Interviewer: What is the target, and where does the binder sit?

Designer: It is a bacterial anti-sigma factor antagonist. The binder, a nanobody, sits against a mostly helical surface with both hydrophobic and charged side chains. All structures and binding outcomes here are computed predictions, not measurements.

Interviewer: The target sequence is: MRFTLKKDKSGVVVVGVEGQLIVGNRQELKQKVLDALEDGSRKFVIDFSKTGYIDSSGLGVLVSLSKKIREQGGELRLAGLNADLQTLFELTKLDTLFAITRTAEEALAAF

The starting nanobody is: QVQLVESGGGLVQPGGSLRLSCAASGFTFSDYHMYWVRQPPGKGLEWVSGILAVLNLQIYADSVEGRFTIIRDNDKKMVYLQMTSLKTEDTAVYYCAKGLGPSEPFKYDYEGQGTQVTVSS

Co-folded model of the target and the binder:
């Protein structure tokens, strides 16, 4: 289970989630994004292309991060949801709460 | 007409617990995100917690995470705030608030008189 963080050439922070985002690790993701926000970053992509599962606490962190980023004038995009997660987001209407693309490359282009 | 009626406040010592209740009427309760906000003495409103219509996702201000739990009962049209490990800085009038719509989860209105929580020795 691992979180990776990279800043691309245009200043967008891309955070990769490998494995799962759950109650036991969600605060690590939250802290990494908040640290980047405090350092002045305002454009974020969370890349789920290597993520198999997100529990309700993980979803809560995503909403909380979206709120904090918007409060600072920033923007958060989600990318790379697998078919099961995409279906979950669509059926539950979570897709109305986030800007979602198929790949991180598409999310970067949309900034 | 939207009505939100808060109750359950009171005087409690630091480290204590309280459960706030909010009875809602006048709208399709299950369609809306619901929140607790509070007004400490002499200060403006401070967002405390939310529970989304989507999957009942719970979100919290950093200052209360781990101590407060927001709960929703769509059948009874109730929102609760279970507060534990209370601190003097939690002293405030607490208001229940209704979200404005599904696509704007961070905006809300409140209508009630609120319920006073006082944490003091």
């Amino acid at each position: 289970m691992r979180f990776t963080l990279k800043k691309d050439k245009s200043g967008v922070v891309v955070v990769g989630v490998e494995g799962q985002l759950i109650v036991g690790n969600r605060q690590e993701l939250k802290q990494k994004v908040l640290d980047a926000l405090e350092d002045g970053s305002r454009k974020f992509v969370i890349d789920f292309s290597k993520t198999g599962y997100i529990d309700s606490s993980g979803l809560g962190v995503l909403v909380s991060l979206s709120k904090k980023i918007r409060e600072q004038g920033g923007e958060l995009r989600l990318a790379g949801l697998n078919a099961d997660l995409q279906t979950l987001f669509e059926l539950t209407k979570l897709d109305t709460l986030f800007a979602i693309t198929r790949t991180a490359e598409e999310a970067l282009a949309a900034f | 007409q939207v009505q939100l009626v808060e109750s359950g406040g009171g005087l409690v010592q630091p480290g204590g617990s309280l459960r706030l209740s909010c009875a809602a009427s006048g709208f399709t309760f299950s369609d809306y995100h619901m929140y607790w906000v509070r007004q400490p003495p002499g200060k403006g409103l401070e967002w405390v917690s939310g529970i989304l219509a989507v999957l009942n996702l719970q979100i919290y201000a950093d200052s209360v995470e781990g101590r407060f739990t927001i709960i929703r009962d769509n059948d009874k049209k109730m929102v609760y705030l279970q507060m534990t490990s209370l601190k003097t800085e939690d002293t405030a009038v607490y208001y229940c608030a209704k979200g404005l719509g599904p696509s704007e989860p961070f905006k809300y209105d409140y209508e009630g008189q609120g319920t006073q929580v006082t944490v003091s020795s």

How do they meet?

Designer: Numbering runs sequentially along each chain, without an antibody scheme. Binder L52, V54, L55, L57 and I59 cover target S56, L59, G60, V63, T92 and L94. Binder P105 and F106, in the third binding loop, meet the target around V63, K67 and L97, while binder D62 and E65 form salt bridges.

Interviewer: Would the binder substitutions H33M and I59K hurt its grip on the target?

Designer: Yes, predicted binding is far weaker. Binder H33 grazes target L97, and I59 rests against target G60 and V63. The mutant has no reliable placement, possibly because lysine brings a charge into a snug, nonpolar spot.

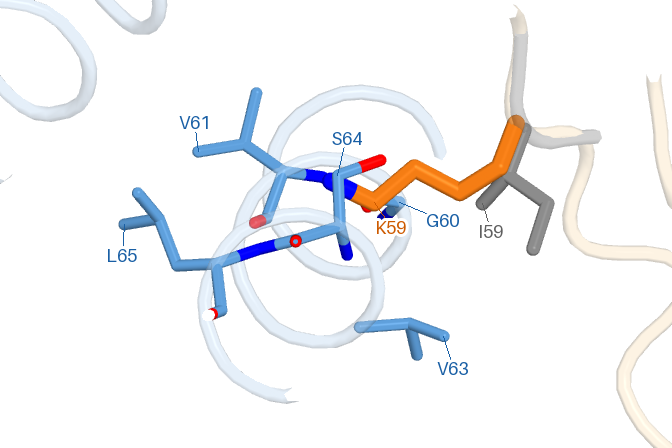
I59K laid onto the earlier pose near target G60, V63 and S64, with the old side chain gray, the new one orange and target residues blue. Throughout, dashed lines are the polar contacts of just the one model drawn; the text goes by what most predictions agree on, which may be fewer bonds.

Interviewer: Does H33D with L57G gain or lose affinity compared with the running best, still the starting design?

Designer: It loses a great deal of predicted affinity, and its position becomes uncertain. Glycine removes the side chain that covers target S56 and L59, while aspartate puts a charge near target L97. Either could be costly.

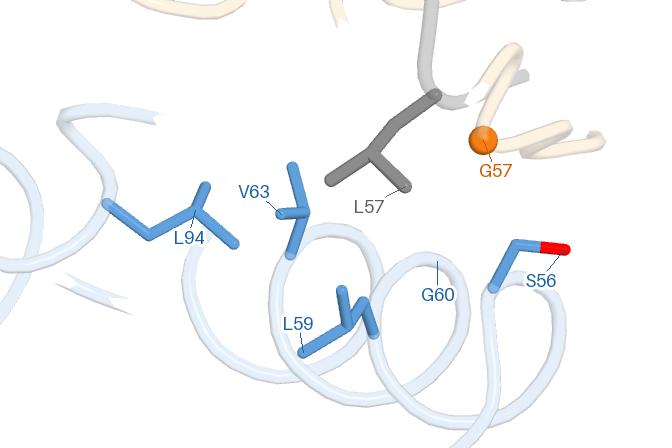
L57G beside target S56, L59 and G60.

Interviewer: Is the mutant with L55V and F106Y going to bind worse?

Designer: Yes, far worse in the prediction, with no dependable pose. Binder L55 ordinarily touches target T92 and L94, and F106 lies against target V63, S66, K67 and R70. Valine's shorter reach or tyrosine's added hydroxyl may spoil that fit.

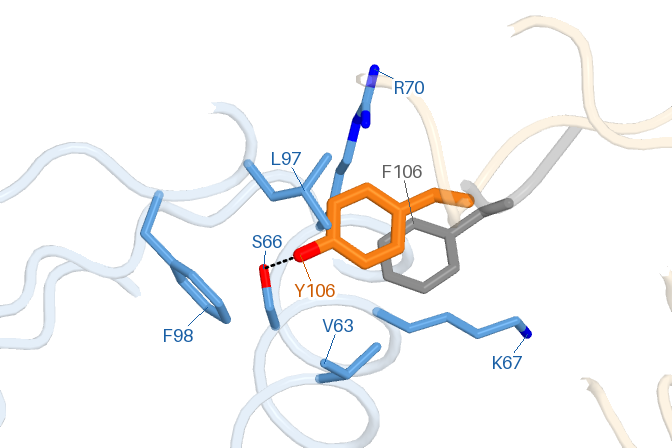
F106Y beside target V63, S66, K67 and R70.

Interviewer: Tell me whether L52W with L57I leaves binding better or worse.

Designer: Better, as modelled, so this becomes the running best. Tryptophan keeps leucine's contact with target V63, reaches T92 and L94, and hydrogen-bonds to the T92 backbone, which leucine's side chain cannot do. Isoleucine keeps target L59 and trades S56 for T92. Together these gains seem to outweigh binder V54 losing target L94 and binder F106 losing target S66 and R70.

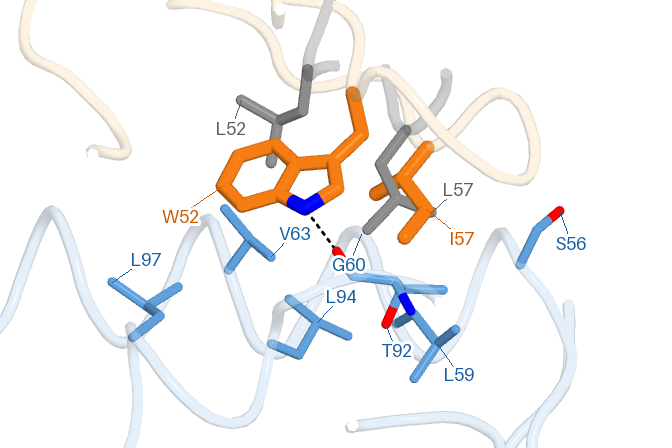
L52W and L57I among target S56, L59, V63, T92 and L94.

Interviewer: How would you describe the impact of S103G with P105Y?

Designer: Negative, most likely: predicted binding falls and the pose is unclear. Binder S103 only brushes target K93 and T96, while P105 leans on target L97. Glycine may loosen the loop, or tyrosine's hydroxyl may sit poorly near that leucine.

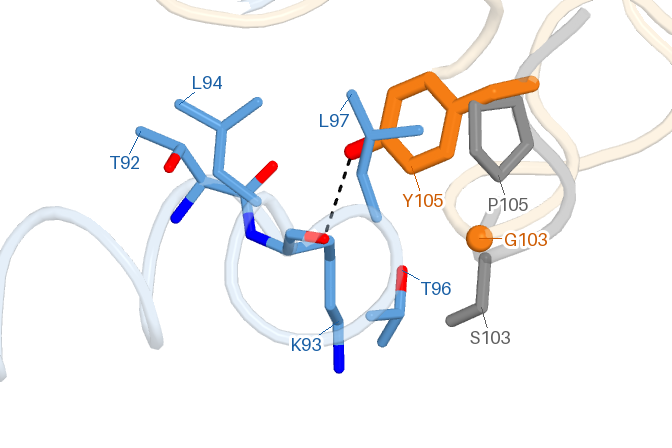
S103G and P105Y near target K93, T96 and L97.

Interviewer: Is V54Y with S103R better, worse or the same as the running best?

Designer: Better, by prediction, and both join W52 and I57 in the running best. Binder position 54 moves from target L91 and T92 to T92 and K93, where a ring could lie along lysine's carbon chain. Arginine only skims target T96, whereas serine skims K93 too. Neither substitution can take the credit alone.

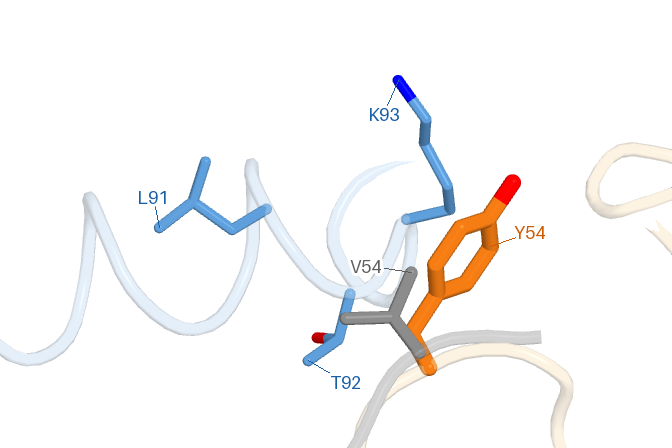
V54Y beside target L91, T92 and K93.

Interviewer: Would W52L with F106G hurt the binder's grip?

Designer: Yes, it is expected to weaken binding greatly, and no clear pose emerges. Leucine cannot make tryptophan's hydrogen bond to target T92, and glycine leaves nothing in place of the ring against target V63 and K67. That bare surface is a plausible cost.

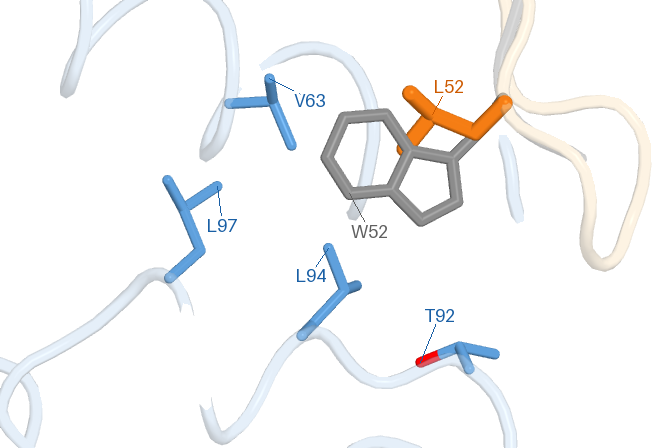
W52L near target V63, T92 and L94.

Interviewer: Explain whether P102S with F106D gains or loses affinity.

Designer: Computed affinity drops sharply, and the mutant cannot be placed reliably. In the running best, binder P102 touches target K93, and its backbone hydrogen-bonds to target T96. Aspartate at binder 106 might seem a partner for target K67, but it probably makes a poor cover for V63.

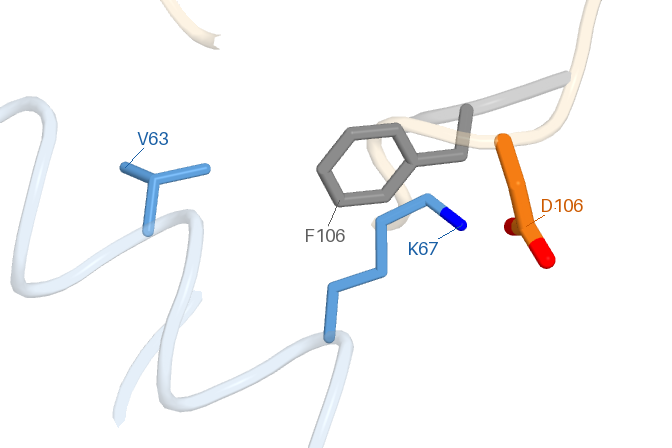
F106D beside target V63 and K67.

Interviewer: Is Y54E with F106Y going to bind worse?

Designer: Yes, much worse as modelled, without a trustworthy pose. Glutamate removes the ring against target T92 and K93, and tyrosine adds a polar group near target V63 and K67. Both mutants containing F106Y fare badly, which casts suspicion on the hydroxyl without isolating it.

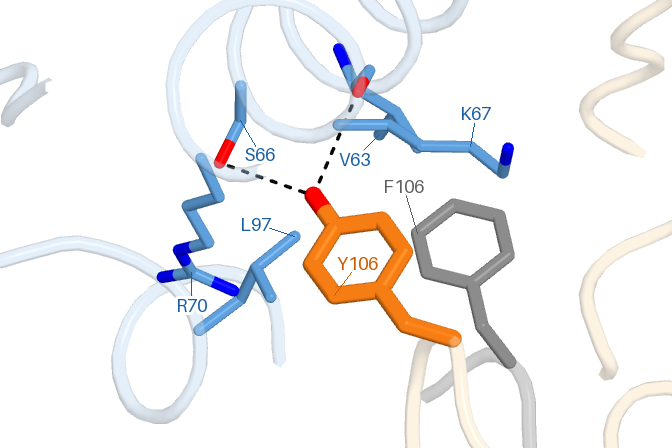
F106Y near target V63, K67 and L97.

Interviewer: Does Y54S with I57Q leave binding better or worse than the running best?

Designer: Far worse, the prediction says, and the new contacts are uncertain. Serine is much smaller than the tyrosine on target T92 and K93, and glutamine is more polar than the isoleucine on target L59. Both probably sacrifice nonpolar contact.

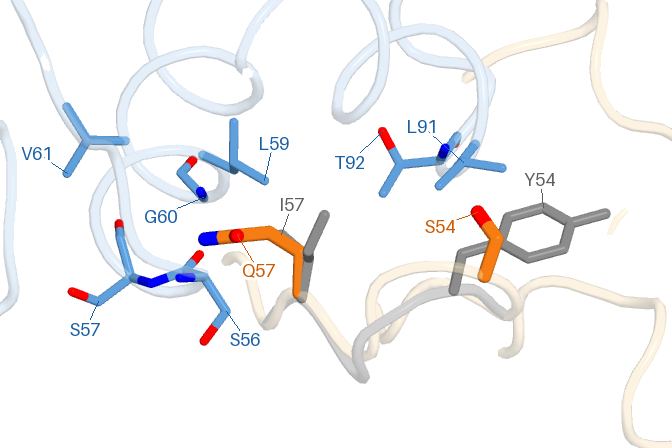
Y54S and I57Q laid onto the earlier pose near target S56, L59, L91 and T92.

Interviewer: What is the impact of W52L with Y54V?

Designer: Most likely negative, since predicted binding is weaker. Binder position 52 gives up target L94 and the T92 hydrogen bond, resting on V63 instead. Valine touches target T92, K93, L94 and L97, and binder F106 regains target S66 and R70. Touching more residues evidently need not mean a better fit.

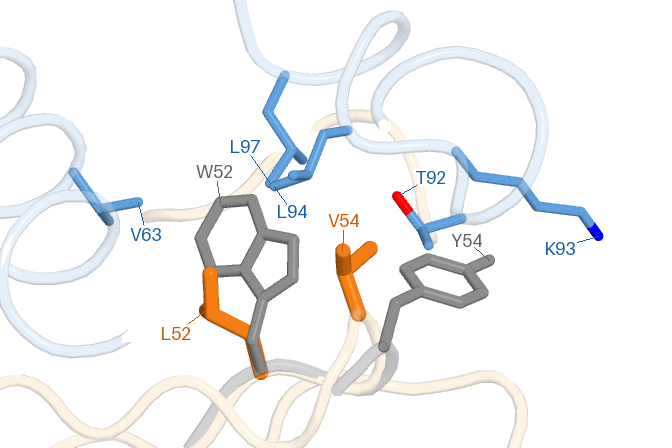
W52L and Y54V near target V63, T92, K93 and L94, with the old binder laid onto the new pose.

Interviewer: Is Y54V with P102Y better, worse or the same?

Designer: Worse, as computed. Valine keeps target T92 but loses K93. Tyrosine at binder 102 touches target K93 and T96, but the backbone hydrogen bond to T96 seen with proline is gone. The new ring may not repay those losses.

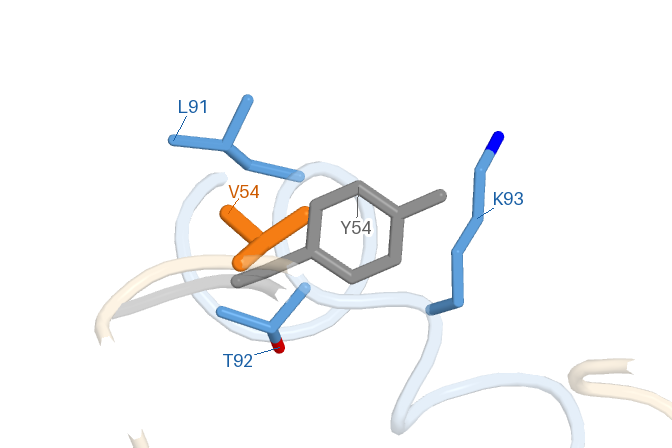
Y54V beside target L91, T92 and K93.

Interviewer: Would L55I with F106M hurt the grip on the target?

Designer: Yes, modelled binding weakens. Isoleucine retains target T92, while methionine keeps V63 but exchanges K67 for L97. The pose shifts: binder W47, W52 and I59 gain contacts, but Y54 leaves target T92 and K93, and binder I57 leaves target L59. A flexible chain may position the binder less well than a flat ring.

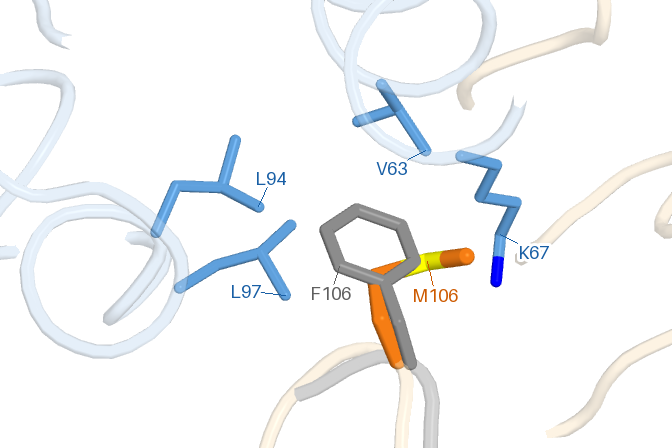
F106M near target V63, K67 and L97, with the old binder laid onto the new pose.

Interviewer: Does I57P with I59V gain or lose affinity?

Designer: It loses heavily in the prediction, although proline still meets target L59, and valine keeps target G60 and V63 and adds S64. Elsewhere, binder W52 loses its hydrogen bond, and R103 comes against the similarly charged target K93. Proline may strain the backbone, but the contacts alone hardly explain so large a drop.

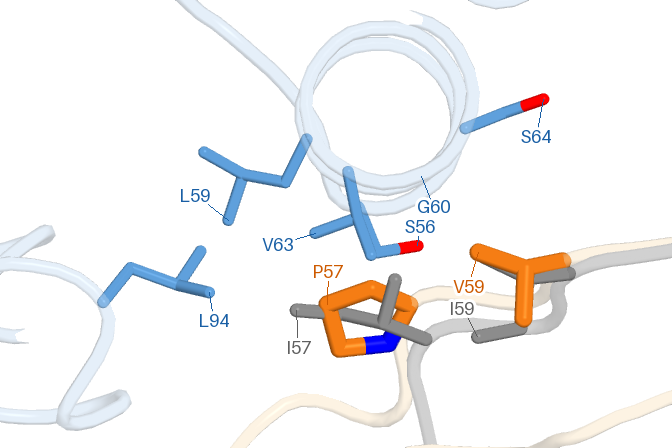
I57P and I59V beside target L59, G60, V63 and S64.

Interviewer: Is W52L with P105F going to bind worse?

Designer: No, it is predicted to bind far better, and becomes the running best. Where proline meets only target L97, phenylalanine spans K93, L94 and L97. Leucine gives up the T92 hydrogen bond and just grazes target V63 and L94. Binder I57 also gains target S56, and binder R103 gains target K93. Since the other W52L mutants lose, the new ring plausibly drives this, though the smaller leucine may make room for it.

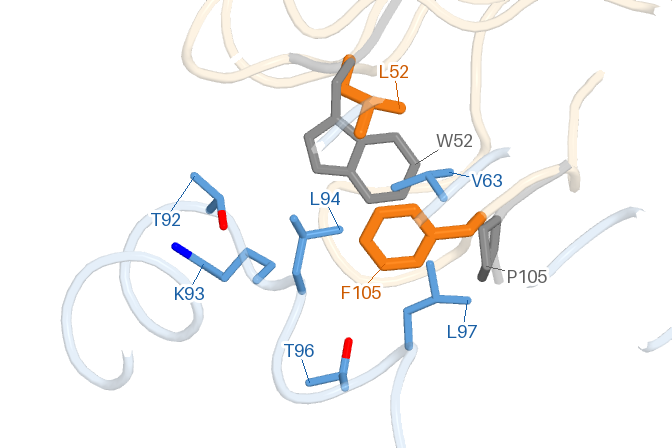
W52L and P105F among target V63, T92, K93, L94 and L97.

Interviewer: Tell me whether I57F with F105G leaves binding better or worse.

Designer: Much worse, as modelled, with no settled placement. Glycine strips away the ring covering target K93, L94 and L97, while phenylalanine may be too bulky for isoleucine's place against target S56 and L59.

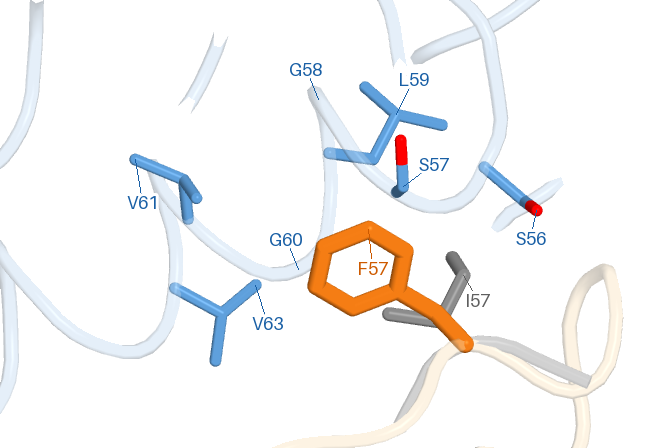
I57F laid onto the earlier pose near target S56, L59 and G60.

Interviewer: How would you describe the impact of F105S with F106M?

Designer: Strongly negative, most likely, going by a prediction that leaves the pose unresolved. The neighbouring binder rings cover target K93, L94, L97, V63 and K67. A small polar serine and a flexible methionine probably cannot reproduce that broad hydrophobic surface.

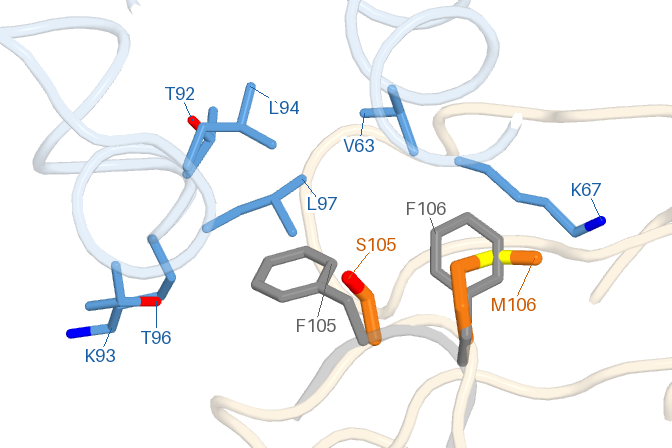
F105S and F106M near target V63, K67, K93, L94 and L97.

Interviewer: Is I57V with F106T better, worse or the same as the running best?

Designer: Far worse in computed binding. Valine holds target L59 but loses S56, and threonine makes no consistent contact where phenylalanine meets target V63 and K67. Both side chains appear too short.

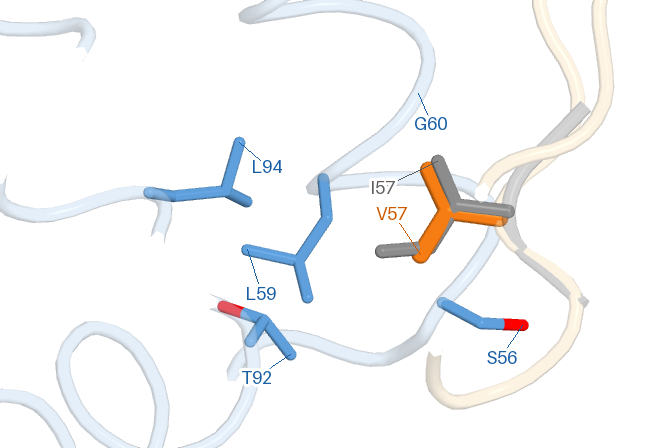
I57V beside target S56, L59 and G60.

Interviewer: Would L55E with R103D hurt the binder's grip?

Designer: Yes, binding is expected to weaken. Aspartate removes arginine's like-charge pairing with target K93 and gains a backbone hydrogen bond to T96, but loses the K93 packing. Glutamate keeps target T92 and adds L88. These contacts do not clearly explain the loss, though a charge beside that leucine could be costly.

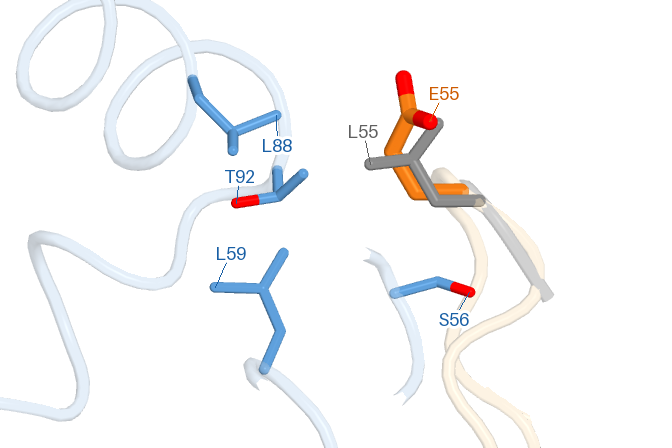
L55E near target L59, L88 and T92.

Interviewer: Which design ranks best overall?

Designer: The one carrying V54Y, L57I, S103R and P105F, with binder position 52 back at leucine. It has a confidently modelled interface and is predicted to bind far better than the start.

Its sequence is: QVQLVESGGGLVQPGGSLRLSCAASGFTFSDYHMYWVRQPPGKGLEWVSGILAYLNIQIYADSVEGRFTIIRDNDKKMVYLQMTSLKTEDTAVYYCAKGLGPREFFKYDYEGQGTQVTVSS

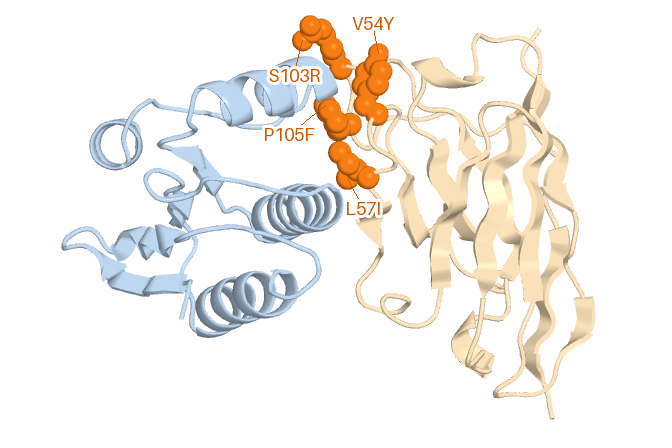
The whole final complex, target pale blue and binder pale orange, with the V54Y, L57I, S103R and P105F side chains as orange spheres.

Interviewer: What does this target want from a binder?

Designer: The predictions favor phenylalanines at binder 105 and 106, the first over target K93, L94 and L97, the second against target V63 and K67. They favor medium-sized hydrophobic side chains alongside: binder I57 on target S56 and L59, binder I59 on target G60 and V63, and binder L55 on target T92. Binder Y54 lays a ring against target T92 and K93. The preference at binder 52 seems to depend on context, with leucine sufficient once F105 is present.

Around this core, binder W47 meets target K67, binder D62 forms salt bridges with target K30 and K68, and binder E65 pairs with target K30 and Q27, though no mutant tests these. Binder R103 is tolerated despite the nearby positive charge.

The predictions disfavor replacing binder F106, even with tyrosine, putting glycine, serine or tyrosine at 105, shrinking or greatly enlarging 57, and bringing charged or small polar side chains into the packing positions. Every mutant pairs substitutions, so these preferences are inferences, but together they point to close-fitting nonpolar contact at the centre, with charges kept to the edge.